The target was a DUF507 domain-containing protein from the Nitrospinae/Tectomicrobia group.

Target sequence: MRIQKELIDRIAKKTVRSLIENNFIIWDDRPEKLEAIIHEIITEDLMVEDRLNEEVKMLLESRTKDYERDMMDYGRVFQMVKSKLVRERGLIL

Starting nanobody, numbered sequentially along the chain: QVQLQESGGGLVQAGGSLRLSCTTSGLISSILAVSWFRQAPGEEREFVGAIEIEGPDTDYADSVKGRFTISRDNAKNTFYLQMNSLKTEDTAVYYCAALVLTSGPGRKLYMYWGQGTQVTVSS

Here is the predicted structure of the unmutated complex.
Amino acid sequence: MRIQKELIDRIAKKTVRSLIENNFIIWDDRPEKLEAIIHEIITEDLMVEDRLNEEVKMLLESRTKDYERDMMDYGRVFQMVKSKLVRERGLIL
Amino acid sequence: QVQLQESGGGLVQAGGSLRLSCTTSGLISSILAVSWFRQAPGEEREFVGAIEIEGPDTDYADSVKGRFTISRDNAKNTFYLQMNSLKTEDTAVYYCAALVLTSGPGRKLYMYWGQGTQVTVSS
Repeated sequence: MRIQKELIDRIAKKTVRSLIENNFIIWDDRPEKLEAIIHEIITEDLMVEDRLNEEVKMLLESRTKDYERDMMDYGRVFQMVKSKLVRERGLIL
Repeated sequence: QVQLQESGGGLVQAGGSLRLSCTTSGLISSILAVSWFRQAPGEEREFVGAIEIEGPDTDYADSVKGRFTISRDNAKNTFYLQMNSLKTEDTAVYYCAALVLTSGPGRKLYMYWGQGTQVTVSS
């Protein structure tokens, strides 16, 4: 978590610097405000997948005996369920 | 809510081939994967292989890799297990099973099983 937050901050700062220095945007306020917006966008995108992973984990754990987990690989079932939910909801991860 | 029926079992000589069929019915749109299992007398049921419904991905137990192939015919809602280079150790009751994720509130994972079909490999 802490390492991801520092990486997100670095990405946001580099992104703002590149956009302004290459004249892709005109930003007439403090660059820290744009950095904060980009930081939030990246954080929310990452949280979508984290929330999805937790939901899939709960589905598998609440019903593990019903799908005979010892006979099928947990990781494969996890990815199949996750992929189904991604397609149903139109998520981009 | 999903029913499965196996067919195609029988007696075959070692080195021979056999194709099993698994016809699915009911709420088939909820199926995530179709799997094959087998159980020899006095042994626990073992995984043979699986095919994922969303994509061409298949998986096989090491004991059958290169000899067994799973395929499907969407028009007939049927899955096949092609068994080649059969060995006496392949003698078992073969089952197909469907992994189902139900829709709506309170969704669950279920495994539905067929009745099984006997495969006997003679030396």

All structures and binding effects here were computed, not measured.

Round 1 combined A33M, R107H and M111N. Ala33 had touched target Met80, Arg107 had met Leu59 and formed a salt bridge with Glu88, and Met111 had rested on Tyr67 and Met72. The binder's predicted hold loosened. In a shifted pose, Met33 and His107 found new partners, but the salt bridge vanished and Asn111 only grazed target Arg63. Those losses may have outweighed the gains.

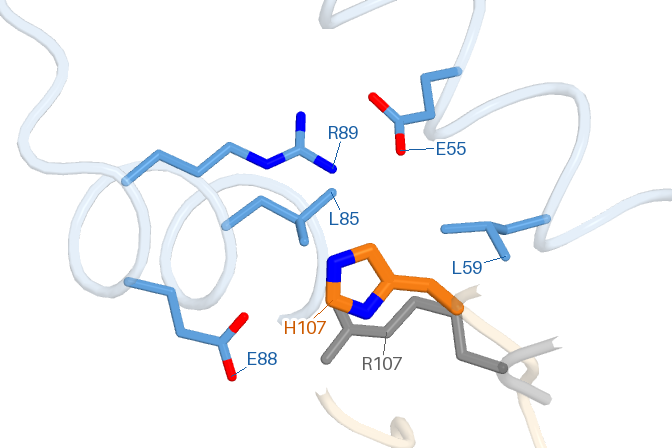
R107H beside target Leu59, Leu85, Glu88 and Arg89, with the old side chain gray, the new one orange and target residues blue. These views use one predicted model apiece and draw its polar contacts as dashes; the text counts only contacts that most of the models share.

Round 2 tried L32F, R107F and K108Q. Leu32 in CDR1 had nestled against target Met80, Val81 and Lys84, Arg107 had paired with Glu88, and Lys108 had touched Arg63. Predicted recognition deteriorated sharply. No reliable pose emerged, leaving the cause open.

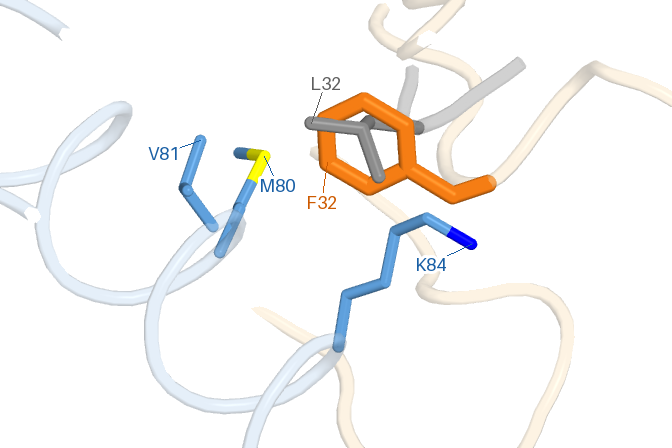
L32F with target Met80, Val81 and Lys84.

Round 3 changed the same Leu32 and Lys108 through L32Y and K108P. The swap left a much weaker predicted binder, again without a dependable pose. A bulky ring at 32 or a proline constraining CDR3 could have been responsible.

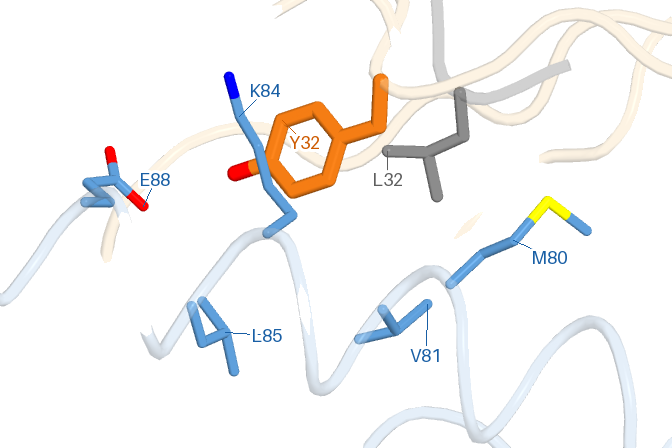
L32Y near target Met80, Val81 and Lys84.

Round 4 introduced D57R in CDR2 and Y110L in CDR3, where neither residue had held a steady target contact. The computed binding call was a gain, and this became the current lead. Arg57 lay against target Arg76 despite their like charges, while binder Asp59 lost its salt bridge there. Leu110 stayed off the target, but binder Leu101 now reached Val81 and Lys84. Better CDR3 packing may have helped, though neither mutation was isolated.

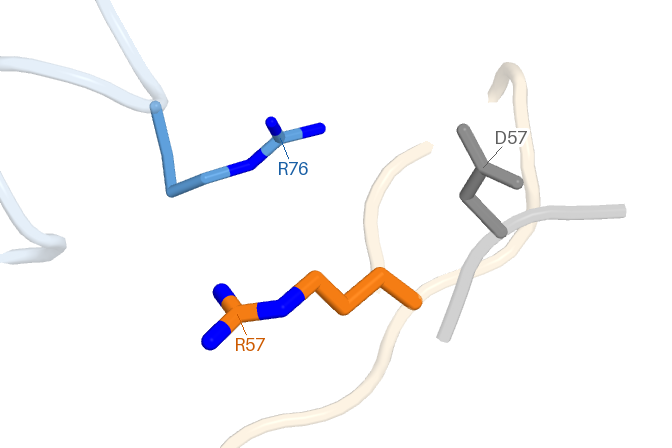
D57R with target Arg76.

Round 5 made R107K, L110Y and M111I. Arg107 had engaged target Leu59, Leu85 and Glu88, Leu110 had no steady partner, and Met111 had touched Met71. Modelled association was disfavored relative to the current lead. Ile111 settled on target Tyr67, Tyr110 brushed Arg63, and Lys107 barely reached Leu59, with no salt bridge. Binder Ser29 also lost a backbone hydrogen bond to Lys84. The missing polar links were a plausible cost of this combination.

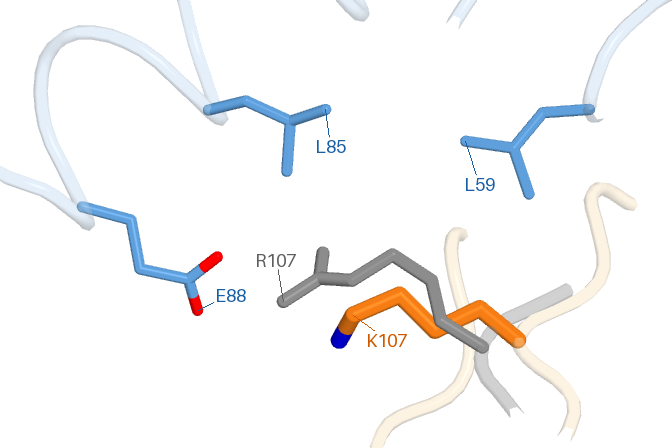
R107K near target Leu59, Leu85 and Glu88.

Round 6 paired K108E with L109R. Lys108 had only skimmed target Leu59, whereas Leu109 had sat among Leu60, Arg63, Tyr67 and Val81. The pair was expected to weaken the complex greatly, and no credible pose was found. Placing a charge in the largely hydrophobic site around 109 seemed the likelier problem.

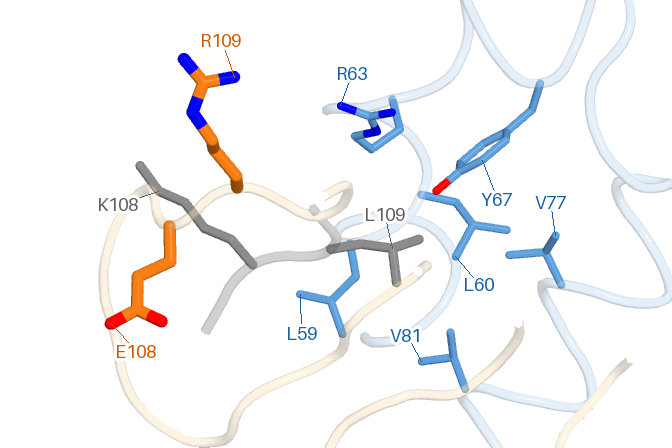
L109R and K108E, overlaid on the earlier design's pose, with target Leu59, Leu60, Arg63 and Val81.

Round 7 brought S35Y, K108E and M111I. Ser35 had scarcely touched target Met72, Lys108 had skimmed Leu59, and Met111 had met Met71. The predicted hold tightened, and all three mutations entered the current lead. Tyr35 packed on target Met72, Ile111 on Arg63 and Met72, and framework Trp113 on Met71, while Glu108 stayed peripheral. Fuller coverage of the target's flexible, greasy methionines probably helped. Tolerance of Glu108 also pointed toward L109R as the trouble in round 6.

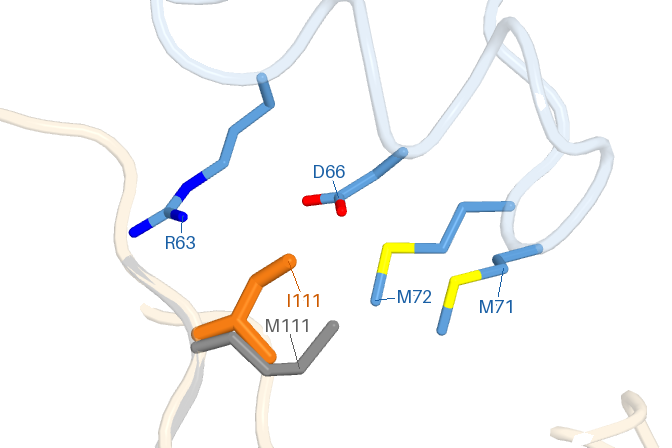
M111I with target Arg63, Met71 and Met72.

Round 8 tested L32I, R57I and L109F. Leu32 had contacted target Met80, Val81 and Lys84, Arg57 had lain on Arg76, and Leu109 on Leu60, Arg63 and Val81. Predicted recognition continued about unaltered, so the current lead stayed. Ile32 kept the same partners, Ile57 added Gln79 and Met80, and Phe109 spread onto Leu59, Thr64 and Val77, but binder Glu52 lost its salt bridge to Arg76. These hydrophobic replacements seemed acceptable together, though broader contact brought no advantage.

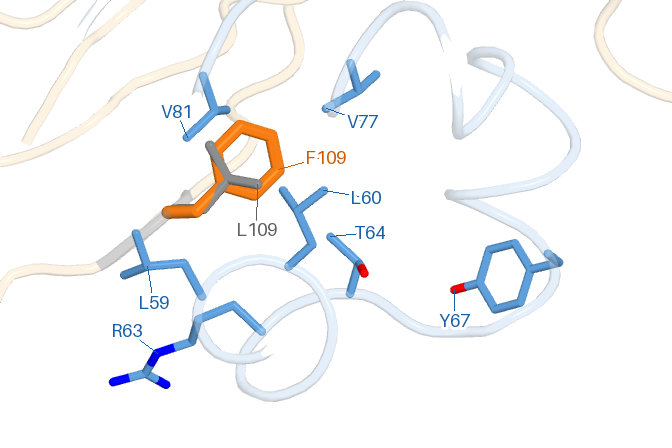
L109F among target Leu59, Leu60, Thr64, Val77 and Val81.

Round 9 combined L32Y and L101A. Both leucines had touched target Val81 and Lys84, with Leu101 also covering Leu59 and Leu85. The result was a far weaker predicted binder with no trustworthy pose. Enlarging one side chain while truncating the other may have spoiled their shared packing.

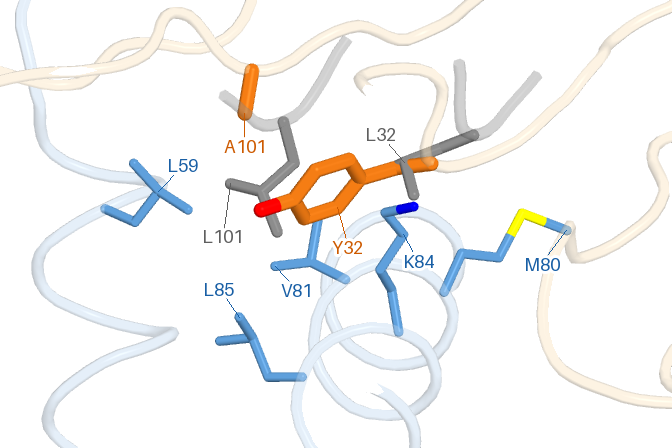
L32Y and L101A near target Leu59, Met80, Val81, Lys84 and Leu85.

Round 10 made S30D, Y35S and E54I. Ser30 had no steady contact, Tyr35 had covered target Met72, and Glu54 had formed a salt bridge with Arg87. The predicted call was a loss. Asp30 barely reached target Lys84, Ser35 hardly touched Met72, and Ile54 met Arg87 without a charge to pair with it. Either of the last two changes could explain the decline.

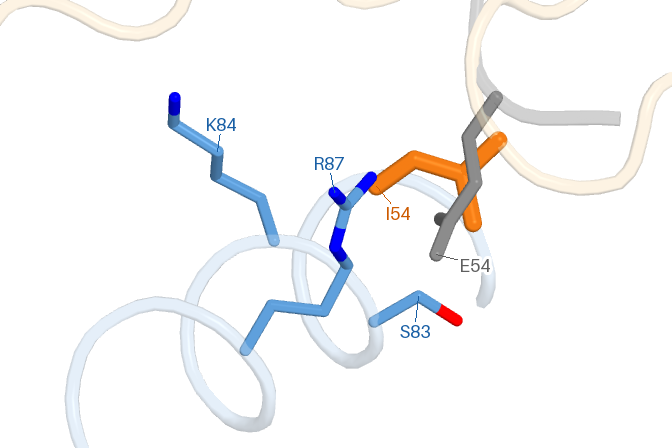
E54I with target Ser83, Lys84 and Arg87.

Round 11 tried E54W and L109Y, replacing the partner of target Arg87 and the leucine against Leu60, Arg63 and Val81. Computed association fell below that of the current lead. Trp54 lay on Arg87 without a salt bridge, and Tyr109 contacted Leu59, Leu60 and Val77 but not Val81. The lost charge pair, or a hydroxyl in nonpolar surroundings, may have cost binding.

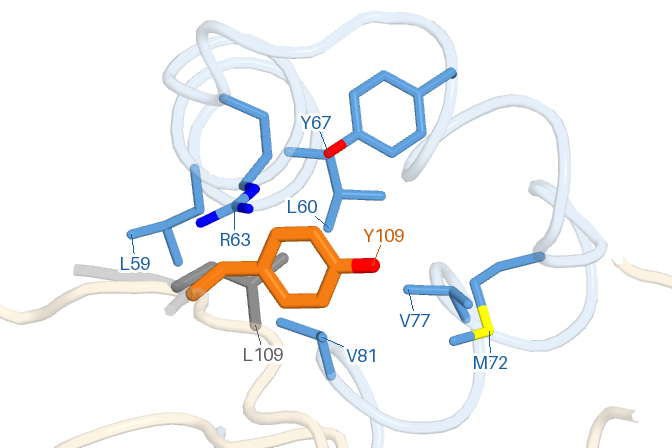
L109Y among target Leu59, Leu60, Val77 and Val81.

Round 12 introduced L32K, E54G and L109E, altering both leucines that flanked target Val81 and the glutamate paired with Arg87. The complex was expected to weaken severely, and no pose could be trusted. Charging two hydrophobic contacts while removing a salt bridge offered several possible causes.

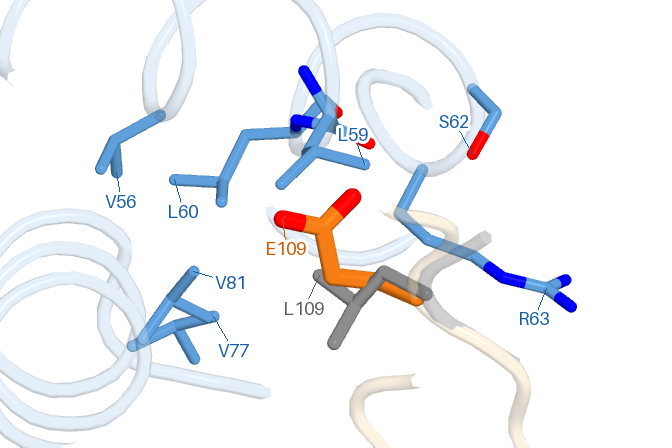
L109E, overlaid on the earlier design's pose, near target Leu59, Leu60, Arg63 and Val81.

Round 13 paired Y35F with L99D. Tyr35 had rested on target Met72, and Leu99 in CDR3 on Val77. The modelled hold loosened greatly. Phe35 kept Met72, while Asp99 left Val77 and hydrogen-bonded to target Tyr67, and binder Trp113 lost Met71. That bond probably could not repay the cost of stripping water from a carboxylate.

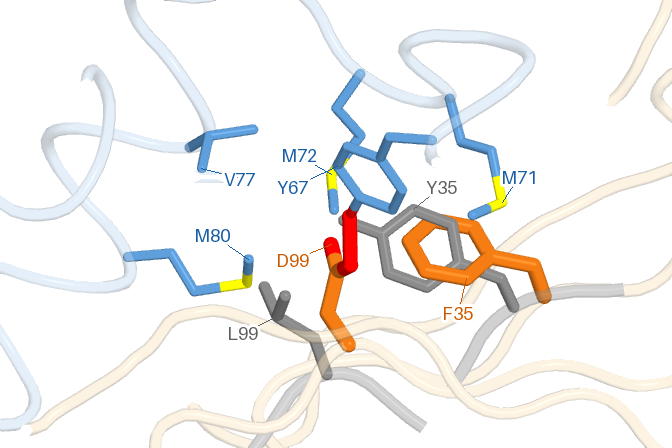
L99D and Y35F near target Tyr67, Met72 and Val77.

Round 14 tested L32F and L99F, at the leucines facing target Met80, Val81 and Lys84, and Val77, respectively. Predicted recognition deteriorated. Both rings kept those partners, but binder Tyr35 moved from Met72 to Arg76 and Val77, Phe37 lost Met71, and Glu52 lost its salt bridge to Arg76. The extra bulk seemed to displace neighboring contacts.

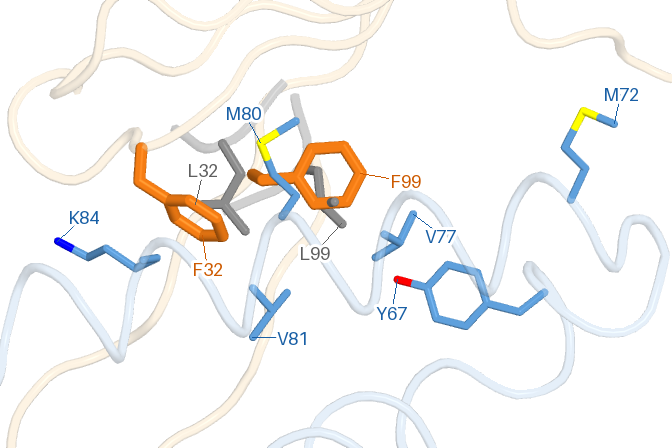
L32F and L99F with target Val77, Met80, Val81 and Lys84.

Round 15 made Y35I and L110Q. Tyr35 had covered target Met72, and Leu110 had no steady partner. The swap gave a weaker predicted binder. Ile35 touched target Met71 and Met72 and Gln110 brushed Arg63, while binder Ile111 traded Met72 for Met71 and Trp113 lost Met71. This reshuffling did not clearly explain the result.

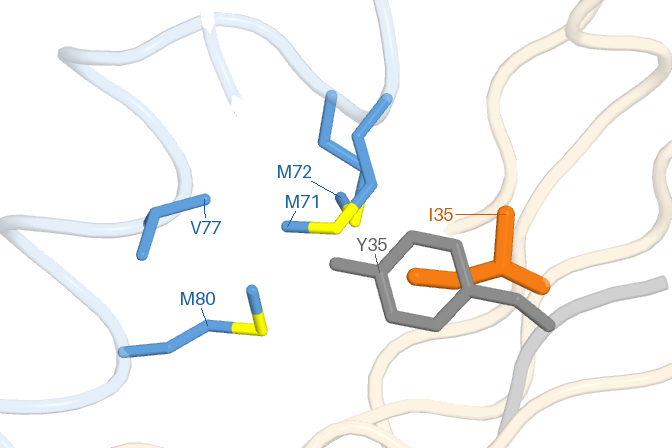
Y35I with target Met71 and Met72.

Round 16 changed only Leu101, which had lain against target Leu59, Val81, Lys84 and Leu85, through L101W. The computed call was a large loss. Trp101 kept those partners and added a hydrogen bond to Glu88, yet binder Leu32, Ile111 and Trp113 lost contact with Val81, Arg63 and Met71, respectively. The indole was probably too large to let the rest of the interface seat properly.

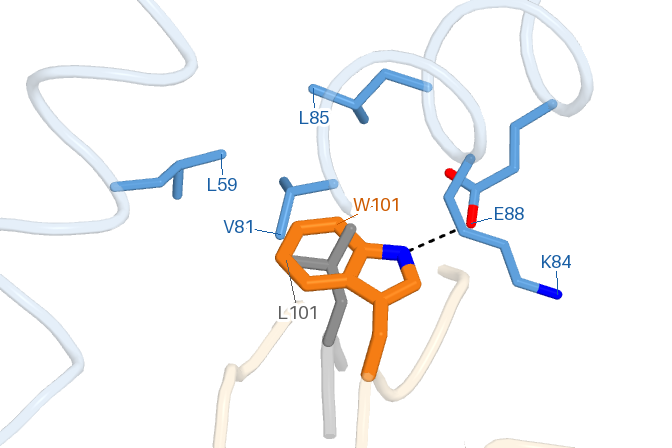
L101W with target Leu59, Val81, Lys84, Leu85 and Glu88.

Round 17 combined L32S, Y35P and L110I. Leu32 had touched target Met80, Val81 and Lys84, Tyr35 had covered Met72, and Leu110 had stayed clear. Modelled association was strongly disfavored. The pose shifted, with Ser32 retaining only Lys84, Pro35 meeting Met80 and Ile110 still unengaged. Lost hydrophobic bulk, and perhaps proline distorting a strand, were likely causes.

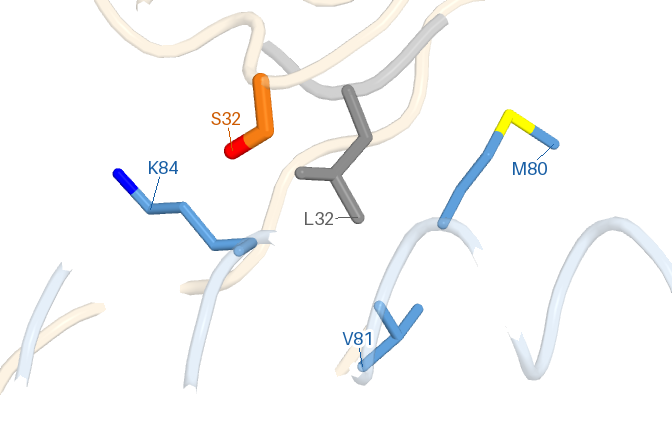
L32S near target Met80, Val81 and Lys84.

Round 18 tried R107K alone. Arg107 had touched target Leu59 and Leu85 and paired with Glu88, but also sat near the like-charged Arg89. The mutation was expected to strengthen the complex, and it joined the current lead. Lys107 kept Leu85 and the salt bridge without approaching Arg89, which may have eased repulsion. It had lacked that bridge in round 5, so its value appeared to depend on the surrounding residues.

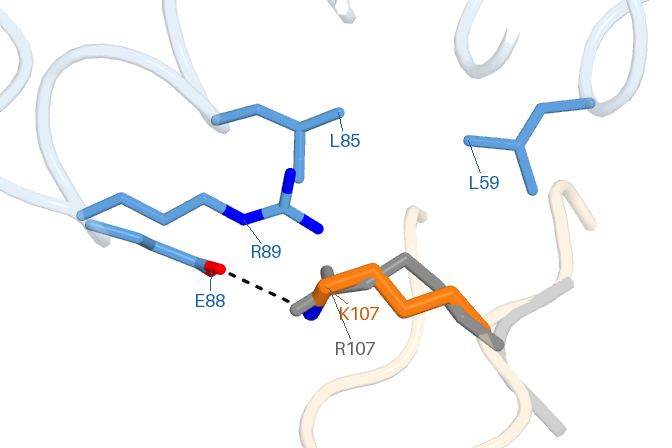
R107K with target Leu85, Glu88 and Arg89.

The best design carried S35Y, D57R, R107K, K108E, Y110L and M111I. It was predicted to bind far better than the start, with moderate confidence in its interface.

Final sequence: QVQLQESGGGLVQAGGSLRLSCTTSGLISSILAVYWFRQAPGEEREFVGAIEIEGPRTDYADSVKGRFTISRDNAKNTFYLQMNSLKTEDTAVYYCAALVLTSGPGKELLIYWGQGTQVTVSS

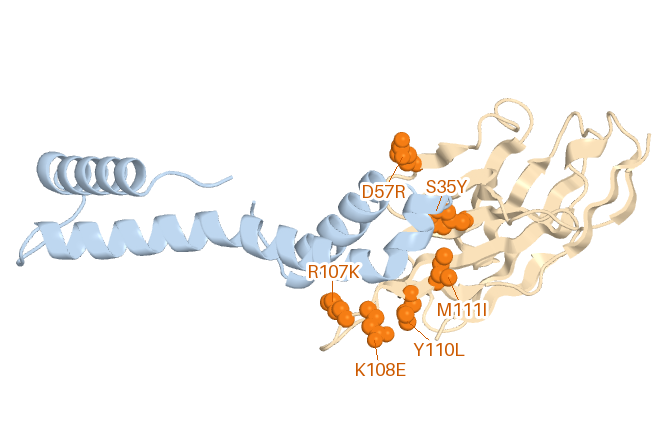
The whole final complex, with the target pale blue, the binder pale orange and side chains differing from the start as orange spheres.

Overall, the predictions favored medium-sized hydrophobic side chains against the target's helices: binder Leu32, Leu99, Leu101 and Leu109 covered Leu59, Leu60, Val77, Met80, Val81 and Leu85. Isoleucine at 32 and phenylalanine at 109 were tolerated in combination. The target's Met71 and Met72 loop was best served by Tyr35 and Ile111, supported by framework Phe37, Phe47 and Trp113. Around this core, the preferred designs kept salt bridges from binder Glu52 to Arg76, Glu54 to Arg87 and Lys107 to Glu88.

The predictions argued against charges at 32, 99 or 109, aromatic rings at 32, 99 or 101, shrinking 32, 35 or 101, and giving up the acid at 54. Most of those lessons came from combined mutations, and only L101W and R107K were tested alone. An added contact was of little predicted value when it unsettled the packing nearby.